# Editing a nanobody against a *Streptomyces* PaaX-like domain

A surface made mostly of loops, with aromatic rings and prolines scattered among acidic side chains, poses a mixed chemical problem: a binder has to cover the nonpolar groups while accommodating the charges between them. The site examined here belonged to a PaaX-like C-terminal domain-containing protein from *Streptomyces*, and the binder was a 116-residue nanobody. All structures, and all gains, losses and neutral effects, were computed rather than measured.

Target sequence: MVRYLRFFFEAGVDTPLWPEDMDSEYGYPCDLERLPISPALRAELARLSTWYQSSIDWEYPPNPSPWTGLEQQLFKEQAHTALESLRDELGAEWKVRDESLL

Starting nanobody: QVQLQESGGGLVQAGGSLRLSCVASGRIDANAIMVWFRQAPGKERKFVAAIVGGYTIYAESVKGRFTISRDNAKNTVHLQMNSLKPEDTAVYYCHSYTVRGKEEYWGKGTQVTVSS

Numbering is sequential along each chain and follows no antibody scheme. Every edit was made in the binder, on the best design so far, called the reference.

## 1. Y97F and R100L

In silico, the Y97F/R100L variant's affinity declined sharply relative to the starting design. In the original CDR3, Tyr97 lay against target Pro61 and Pro62, and Arg100 against target Phe8 and Glu10. The edits removed a hydroxyl and a positive charge together, and the variant could not be placed reliably, so neither could be blamed alone.

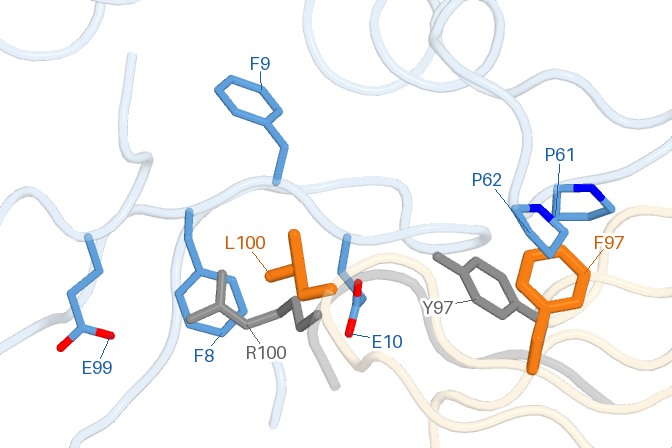
Y97F and R100L laid onto the earlier pose near target Phe8, Glu10, Pro61 and Pro62, with old side chains gray, new ones orange and target residues blue. Here and below, any dashes link polar atoms that lie close in one sampled model; only those that persist from model to model count as bonds in the text.

## 2. I57K

Per the model, I57K probably boosted affinity for the target. Lys57 in CDR2 touched target Trp58 as isoleucine had, and binder Glu104 gained contact with target Pro62. Lysine can lay its methylenes against a ring while offering a positive charge, which plausibly suited this acidic target, although no salt bridge appeared. This design became the reference.

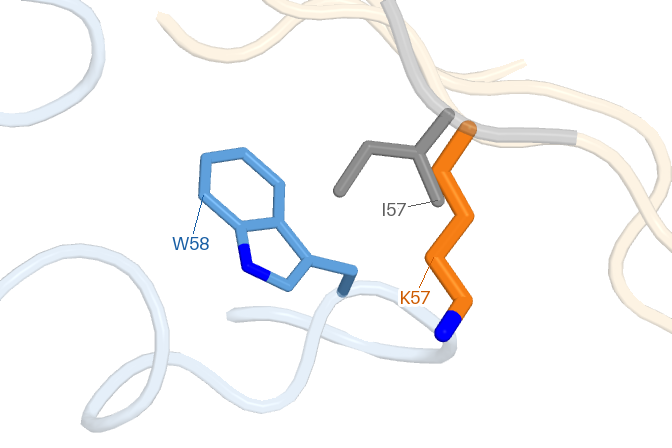
I57K beside target Trp58.

## 3. N31S

Computed for N31S: essentially unaltered binding to the target. Serine, like asparagine, contacted only target Glu10 from this CDR1 position, suggesting that the amide offered nothing special. Binder Glu104 lost its contact with target Pro62, and the reference was retained.

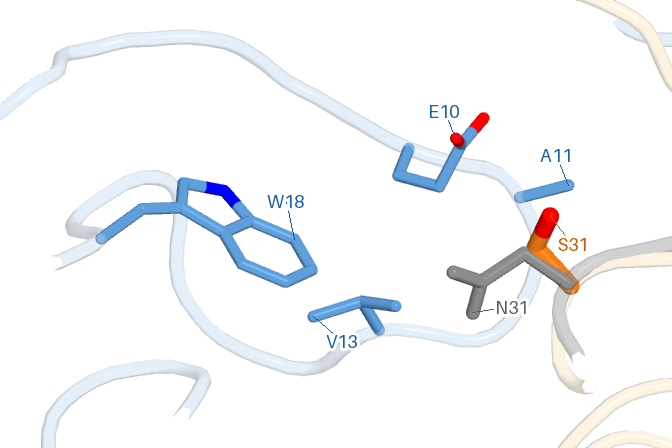
N31S near target Glu10, Val13 and Trp18.

## 4. I33R and K57D

With I33R and K57D, predicted affinity fell far below that of the reference, and no dependable pose emerged. Ile33 in CDR1 had sat among target Ala11, Ile56, Trp58 and Pro61, a nonpolar setting for an arginine. Asp57 meanwhile reversed the charge beside target Trp58. Either edit could have caused the loss.

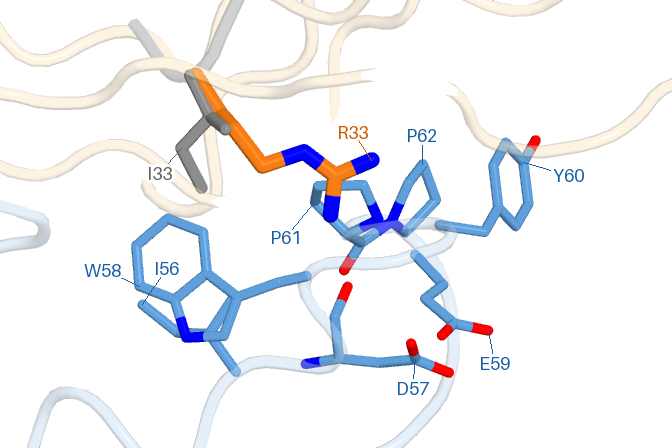
I33R laid onto the earlier pose near target Ile56, Trp58 and Pro61.

## 5. N31Y

According to the model, N31Y likely strengthened binding. Tyrosine kept the contact with target Glu10 and also reached target Val13 and Trp18, nonpolar surface that asparagine and serine had left untouched. That added coverage apparently outweighed a new close approach between two acids, binder Asp29 and target Glu10. The edit was carried forward.

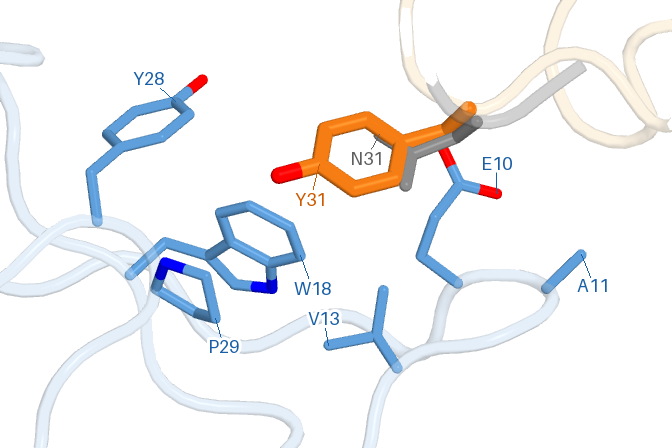
N31Y with target Glu10, Val13 and Trp18.

## 6. R100N

Computed for R100N: much weaker binding, with no trustworthy pose. In the reference, Arg100 rested against target Phe8 and Glu10 and hydrogen-bonded to the backbone of target Glu99. Asparagine is short and neutral, so this single edit suggested that reach, positive charge or both mattered here.

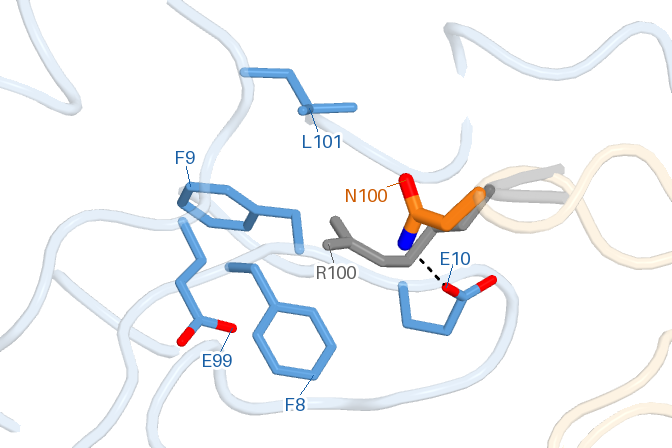
R100N near target Phe8, Glu10 and Glu99.

## 7. Y31W and V99S

In silico, the Y31W/V99S variant's affinity dropped steeply from the reference. Trp31 kept tyrosine's contacts with target Glu10, Val13 and Trp18. In CDR3, Ser99 gave up valine's contact with target Ile56 and only grazed target Glu10, while binder Arg100 lost its hydrogen bond and approached the like-charged target Arg6. The contacts pointed toward V99S, though it was not tested alone.

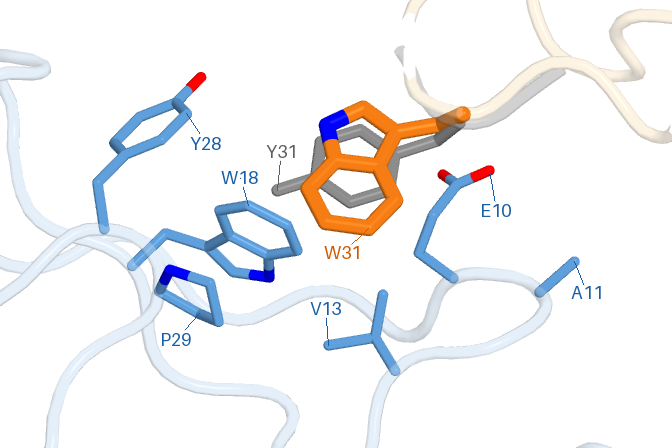
Y31W with target Glu10, Val13 and Trp18.

## 8. V52Y

Per the model, V52Y probably lowered affinity by a wide margin. Val52 in CDR2 had fitted against target Ala11, Gly12 and Trp58. Tyrosine kept the last two but lost Ala11, gaining no partner despite its size. The space was likely too confined for such a ring.

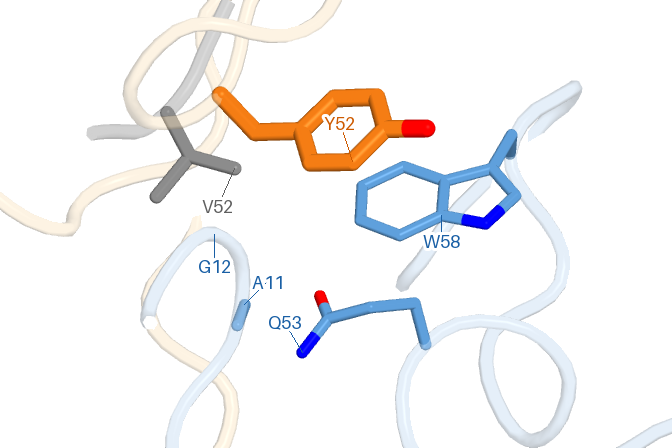
V52Y near target Ala11, Gly12 and Trp58.

## 9. Y31E and R100S

Computed for Y31E with R100S: far weaker binding and an uncertain pose. Glu31 replaced the ring covering target Val13 and Trp18 with an acid near target Glu10. Ser100, like the earlier asparagine, lacked arginine's length and charge. Both edits looked unfavorable, but their shares could not be separated.

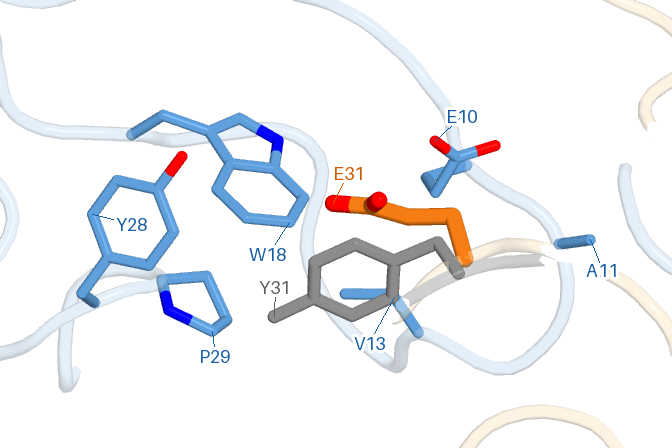
Y31E laid onto the earlier pose near target Glu10, Val13 and Trp18.

## 10. I33F

The I33F variant's modelled affinity declined severely, and its position on the target could not be established. Phenylalanine is nonpolar like isoleucine, but larger and more rigid. The space bounded by target Ala11, Ile56, Trp58 and Pro61 therefore seemed to select for shape, with hydrophobicity alone being insufficient.

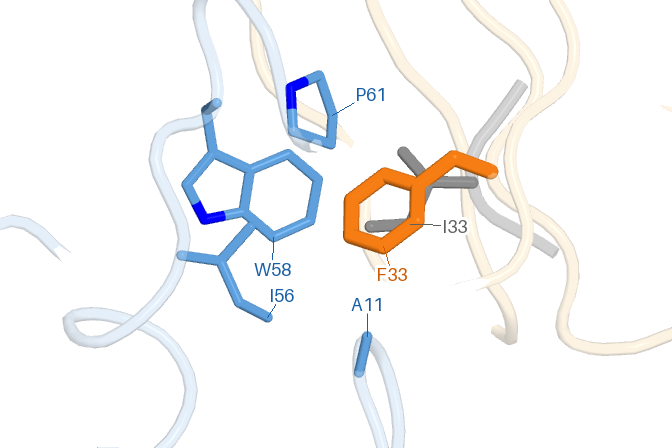
I33F among target Ala11, Ile56, Trp58 and Pro61.

## 11. V52A and G54F

Per the model, V52A with G54F probably raised affinity. Ala52 retained target Ala11 and Trp58 but released Gly12. Where Gly54 had only brushed target Gly12, Phe54 formed a backbone-to-backbone hydrogen bond with it and lay against target Gly12, Val13, Asp14 and Gln53.

Nearby, binder Tyr55 traded target Gly12 for Trp58, and binder Lys57 formed a salt bridge with target Glu59. The new ring was the likelier contributor, perhaps helped by the smaller residue at 52, but neither edit was isolated. Both entered the reference.

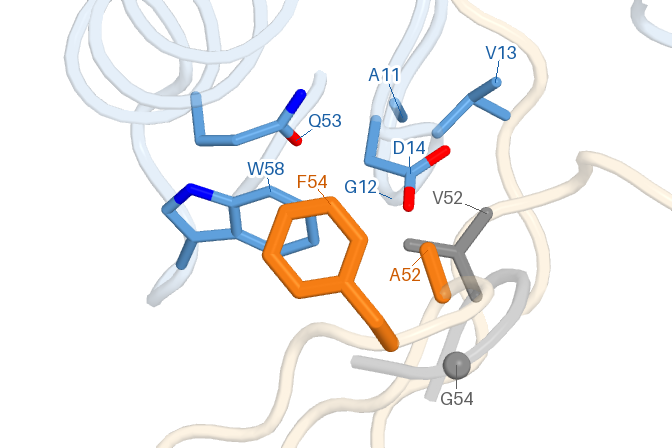
V52A and G54F with target Ala11, Gly12, Val13, Asp14, Gln53 and Trp58.

## 12. H95F

Computed for H95F: binding about equal to the reference. Phe95 in CDR3 kept histidine's contact with target Pro62 and added target Tyr60. However, binder Glu104 lost its hydrogen bond to that tyrosine, and binder Arg100 left target Phe8. These effects may have cancelled, and His95 was kept.

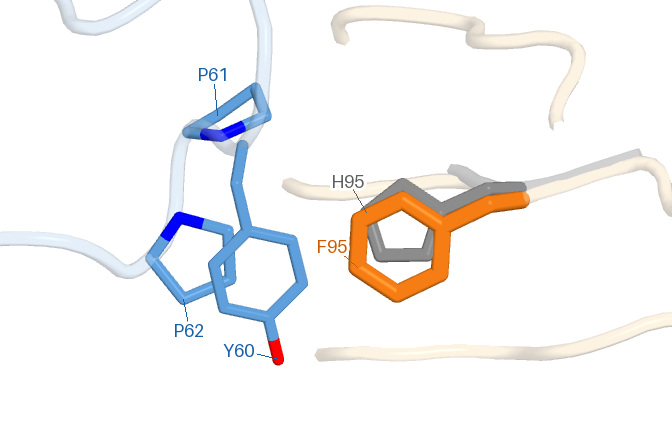
H95F near target Tyr60 and Pro62.

## 13. I28L and Y55I

In silico, the I28L/Y55I variant's affinity improved over the reference. Position 28 in CDR1 made no persistent target contact with either side chain. Ile55 in CDR2 touched target Gln53 and Trp58, just as tyrosine had, and the salt bridge from binder Lys57 to target Glu59 disappeared. The contacts did not explain the gain, but that bridge was evidently dispensable. Both edits were carried forward.

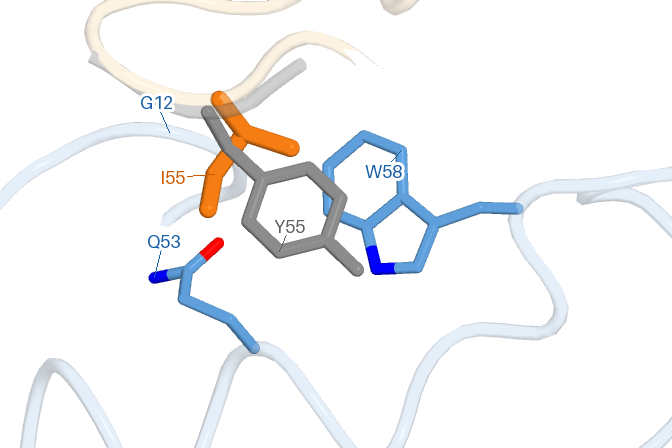
Y55I beside target Gln53 and Trp58.

## 14. I55F and R100L

The model indicated that I55F with R100L probably reduced affinity. Phe55 kept the contacts with target Gln53 and Trp58. Leu100 lost target Phe8 and the hydrogen bond to target Glu99, and only skimmed target Leu101. Elsewhere, binder Glu104 gained packing against target Tyr60, while binder Tyr31 lost a contact that it had by then acquired with target Tyr28. Removing arginine was a plausible cause, though a cost from the ring at 55 could not be excluded.

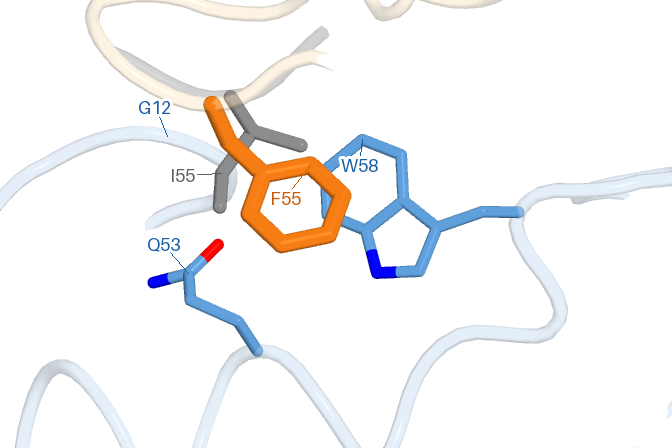
I55F beside target Gln53 and Trp58.

## 15. Y31N and A50G

Computed for Y31N with A50G: weaker binding to the target. Restoring asparagine surrendered target Val13, Trp18 and Tyr28, leaving only Glu10. In CDR2, Gly50 lost alanine's marginal contact with target Trp58. The result agreed with design 5, although glycine may also have contributed.

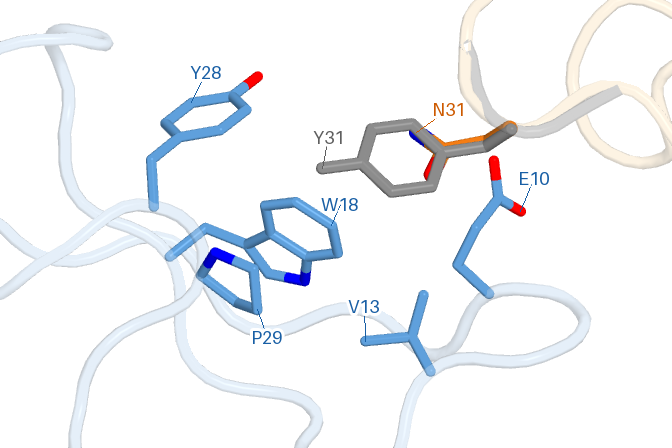
Y31N near target Glu10, Val13, Trp18 and Tyr28.

## 16. F54Y and R100K

In silico, the F54Y/R100K variant's affinity was on par with the reference. Tyr54 preserved the backbone hydrogen bond and the packing on target Gly12, Val13 and Asp14, but lost Gln53. Lys100 lacked arginine's contacts with target Phe8 and Glu99 and sat near the like-charged target Arg6. This tolerance suggested that a long, positive side chain mattered more than those particular contacts. Neither edit was adopted.

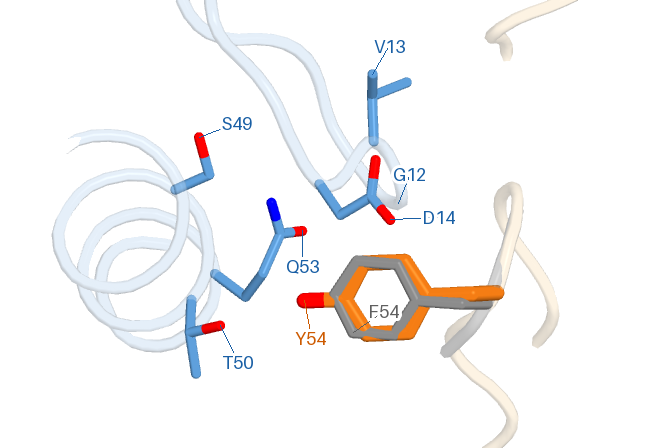
F54Y with target Gly12, Val13, Asp14 and Gln53.

## 17. G53L and K57D

Per the model, G53L with K57D probably lowered affinity greatly. In CDR2, Leu53 reached target Val13, whereas glycine had barely met target Gly12, and Asp57 all but lost target Trp58. Binder Phe54 exchanged target Asp14 and Gln53 for Pro29, while binder Tyr31 left target Val13 and hydrogen-bonded to target Tyr28. Leucine may have displaced the neighboring rings, and aspartate may have been repelled by the acidic surface.

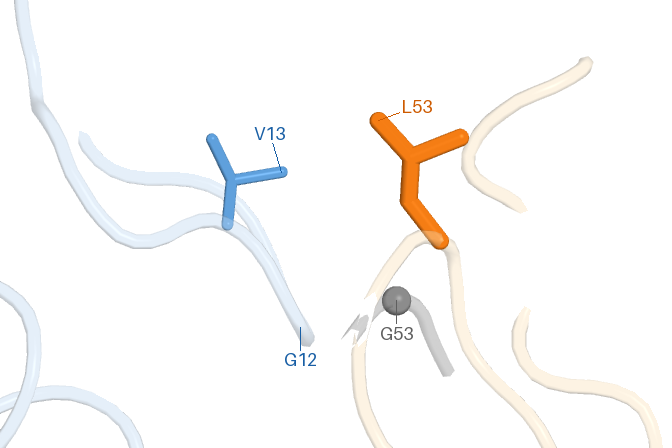
G53L near target Gly12 and Val13.

## 18. I33R and Y97F

Computed for I33R with Y97F: greatly weakened binding, without a credible pose. Arginine again brought charge to the nonpolar patch around target Ile56 and Trp58, and Phe97 lacked the hydroxyl of the tyrosine that had lain on target Pro61 and Pro62. Given the sensitivity of position 33, I33R might have sufficed, leaving the hydroxyl's role unresolved.

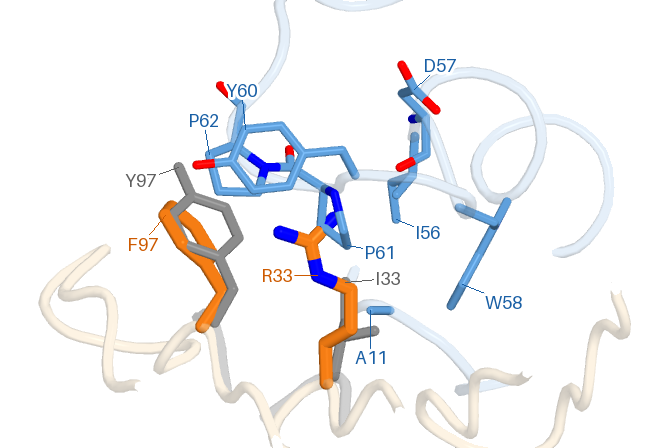
I33R and Y97F laid onto the earlier pose near target Ile56, Trp58, Pro61 and Pro62.

## 19. Y31R and Y97M

The Y31R/Y97M variant's predicted affinity fell far short of the reference, and its pose was unreliable. Two rings were removed at once, one from target Val13, Trp18 and Tyr28 and the other from target Pro61 and Pro62. Any attraction between Arg31 and target Glu10 apparently failed to compensate.

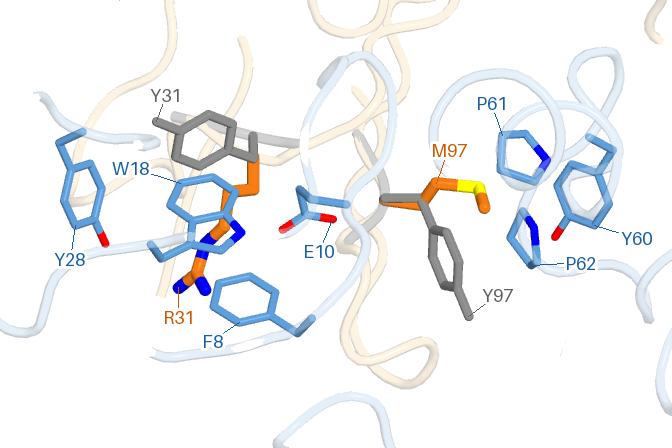
Y31R and Y97M laid onto the earlier pose near target Glu10, Trp18, Tyr28, Pro61 and Pro62.

## The resulting nanobody

Design 13 was the best overall, carrying I28L, N31Y, V52A, G54F, Y55I and I57K. Its predicted binding was far stronger than that of the starting nanobody, and its interface was modelled with confidence.

Final sequence: QVQLQESGGGLVQAGGSLRLSCVASGRLDAYAIMVWFRQAPGKERKFVAAIAGFITKYAESVKGRFTISRDNAKNTVHLQMNSLKPEDTAVYYCHSYTVRGKEEYWGKGTQVTVSS

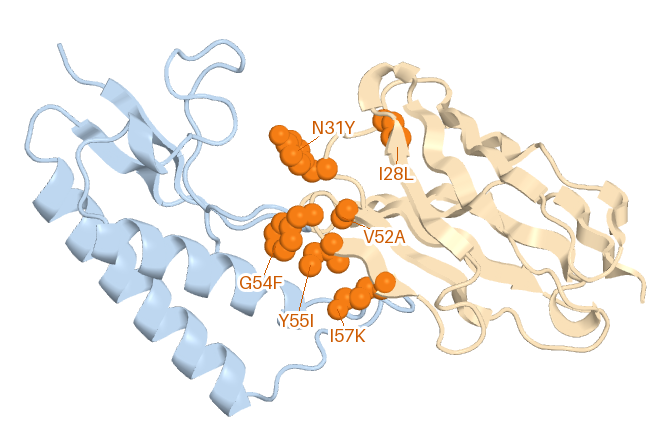
The final complex, with the target pale blue, the binder pale orange and side chains differing from the start as orange spheres.

## What the predictions favored

The predictions favored a compact nonpolar center flanked by rings. At the center, binder Ile33 fitted among target Ala11, Ile56, Trp58 and Pro61, with a small residue at binder position 52 alongside. On the flank, binder Tyr31 covered target Val13, Trp18 and Tyr28, and phenylalanine or tyrosine at binder position 54 covered target Gly12 to Asp14. Long, positive side chains were preferred at binder position 57, beside target Trp58, and position 100, near target Phe8.

Support for binder Ile55, Tyr97 on the target prolines and Val99 on target Ile56 was less direct, coming from paired edits. Binder framework residues Phe37 and Phe47 contacted the target's Glu59–Tyr60 stretch but were never varied.

The clearest predicted liabilities in the binder were phenylalanine at 33, tyrosine at 52 and asparagine at 100. Arginine at 33, leucine at 53, aspartate at 57, leucine or serine at 100 and either charge at 31 were also best avoided, although each appeared only alongside another edit.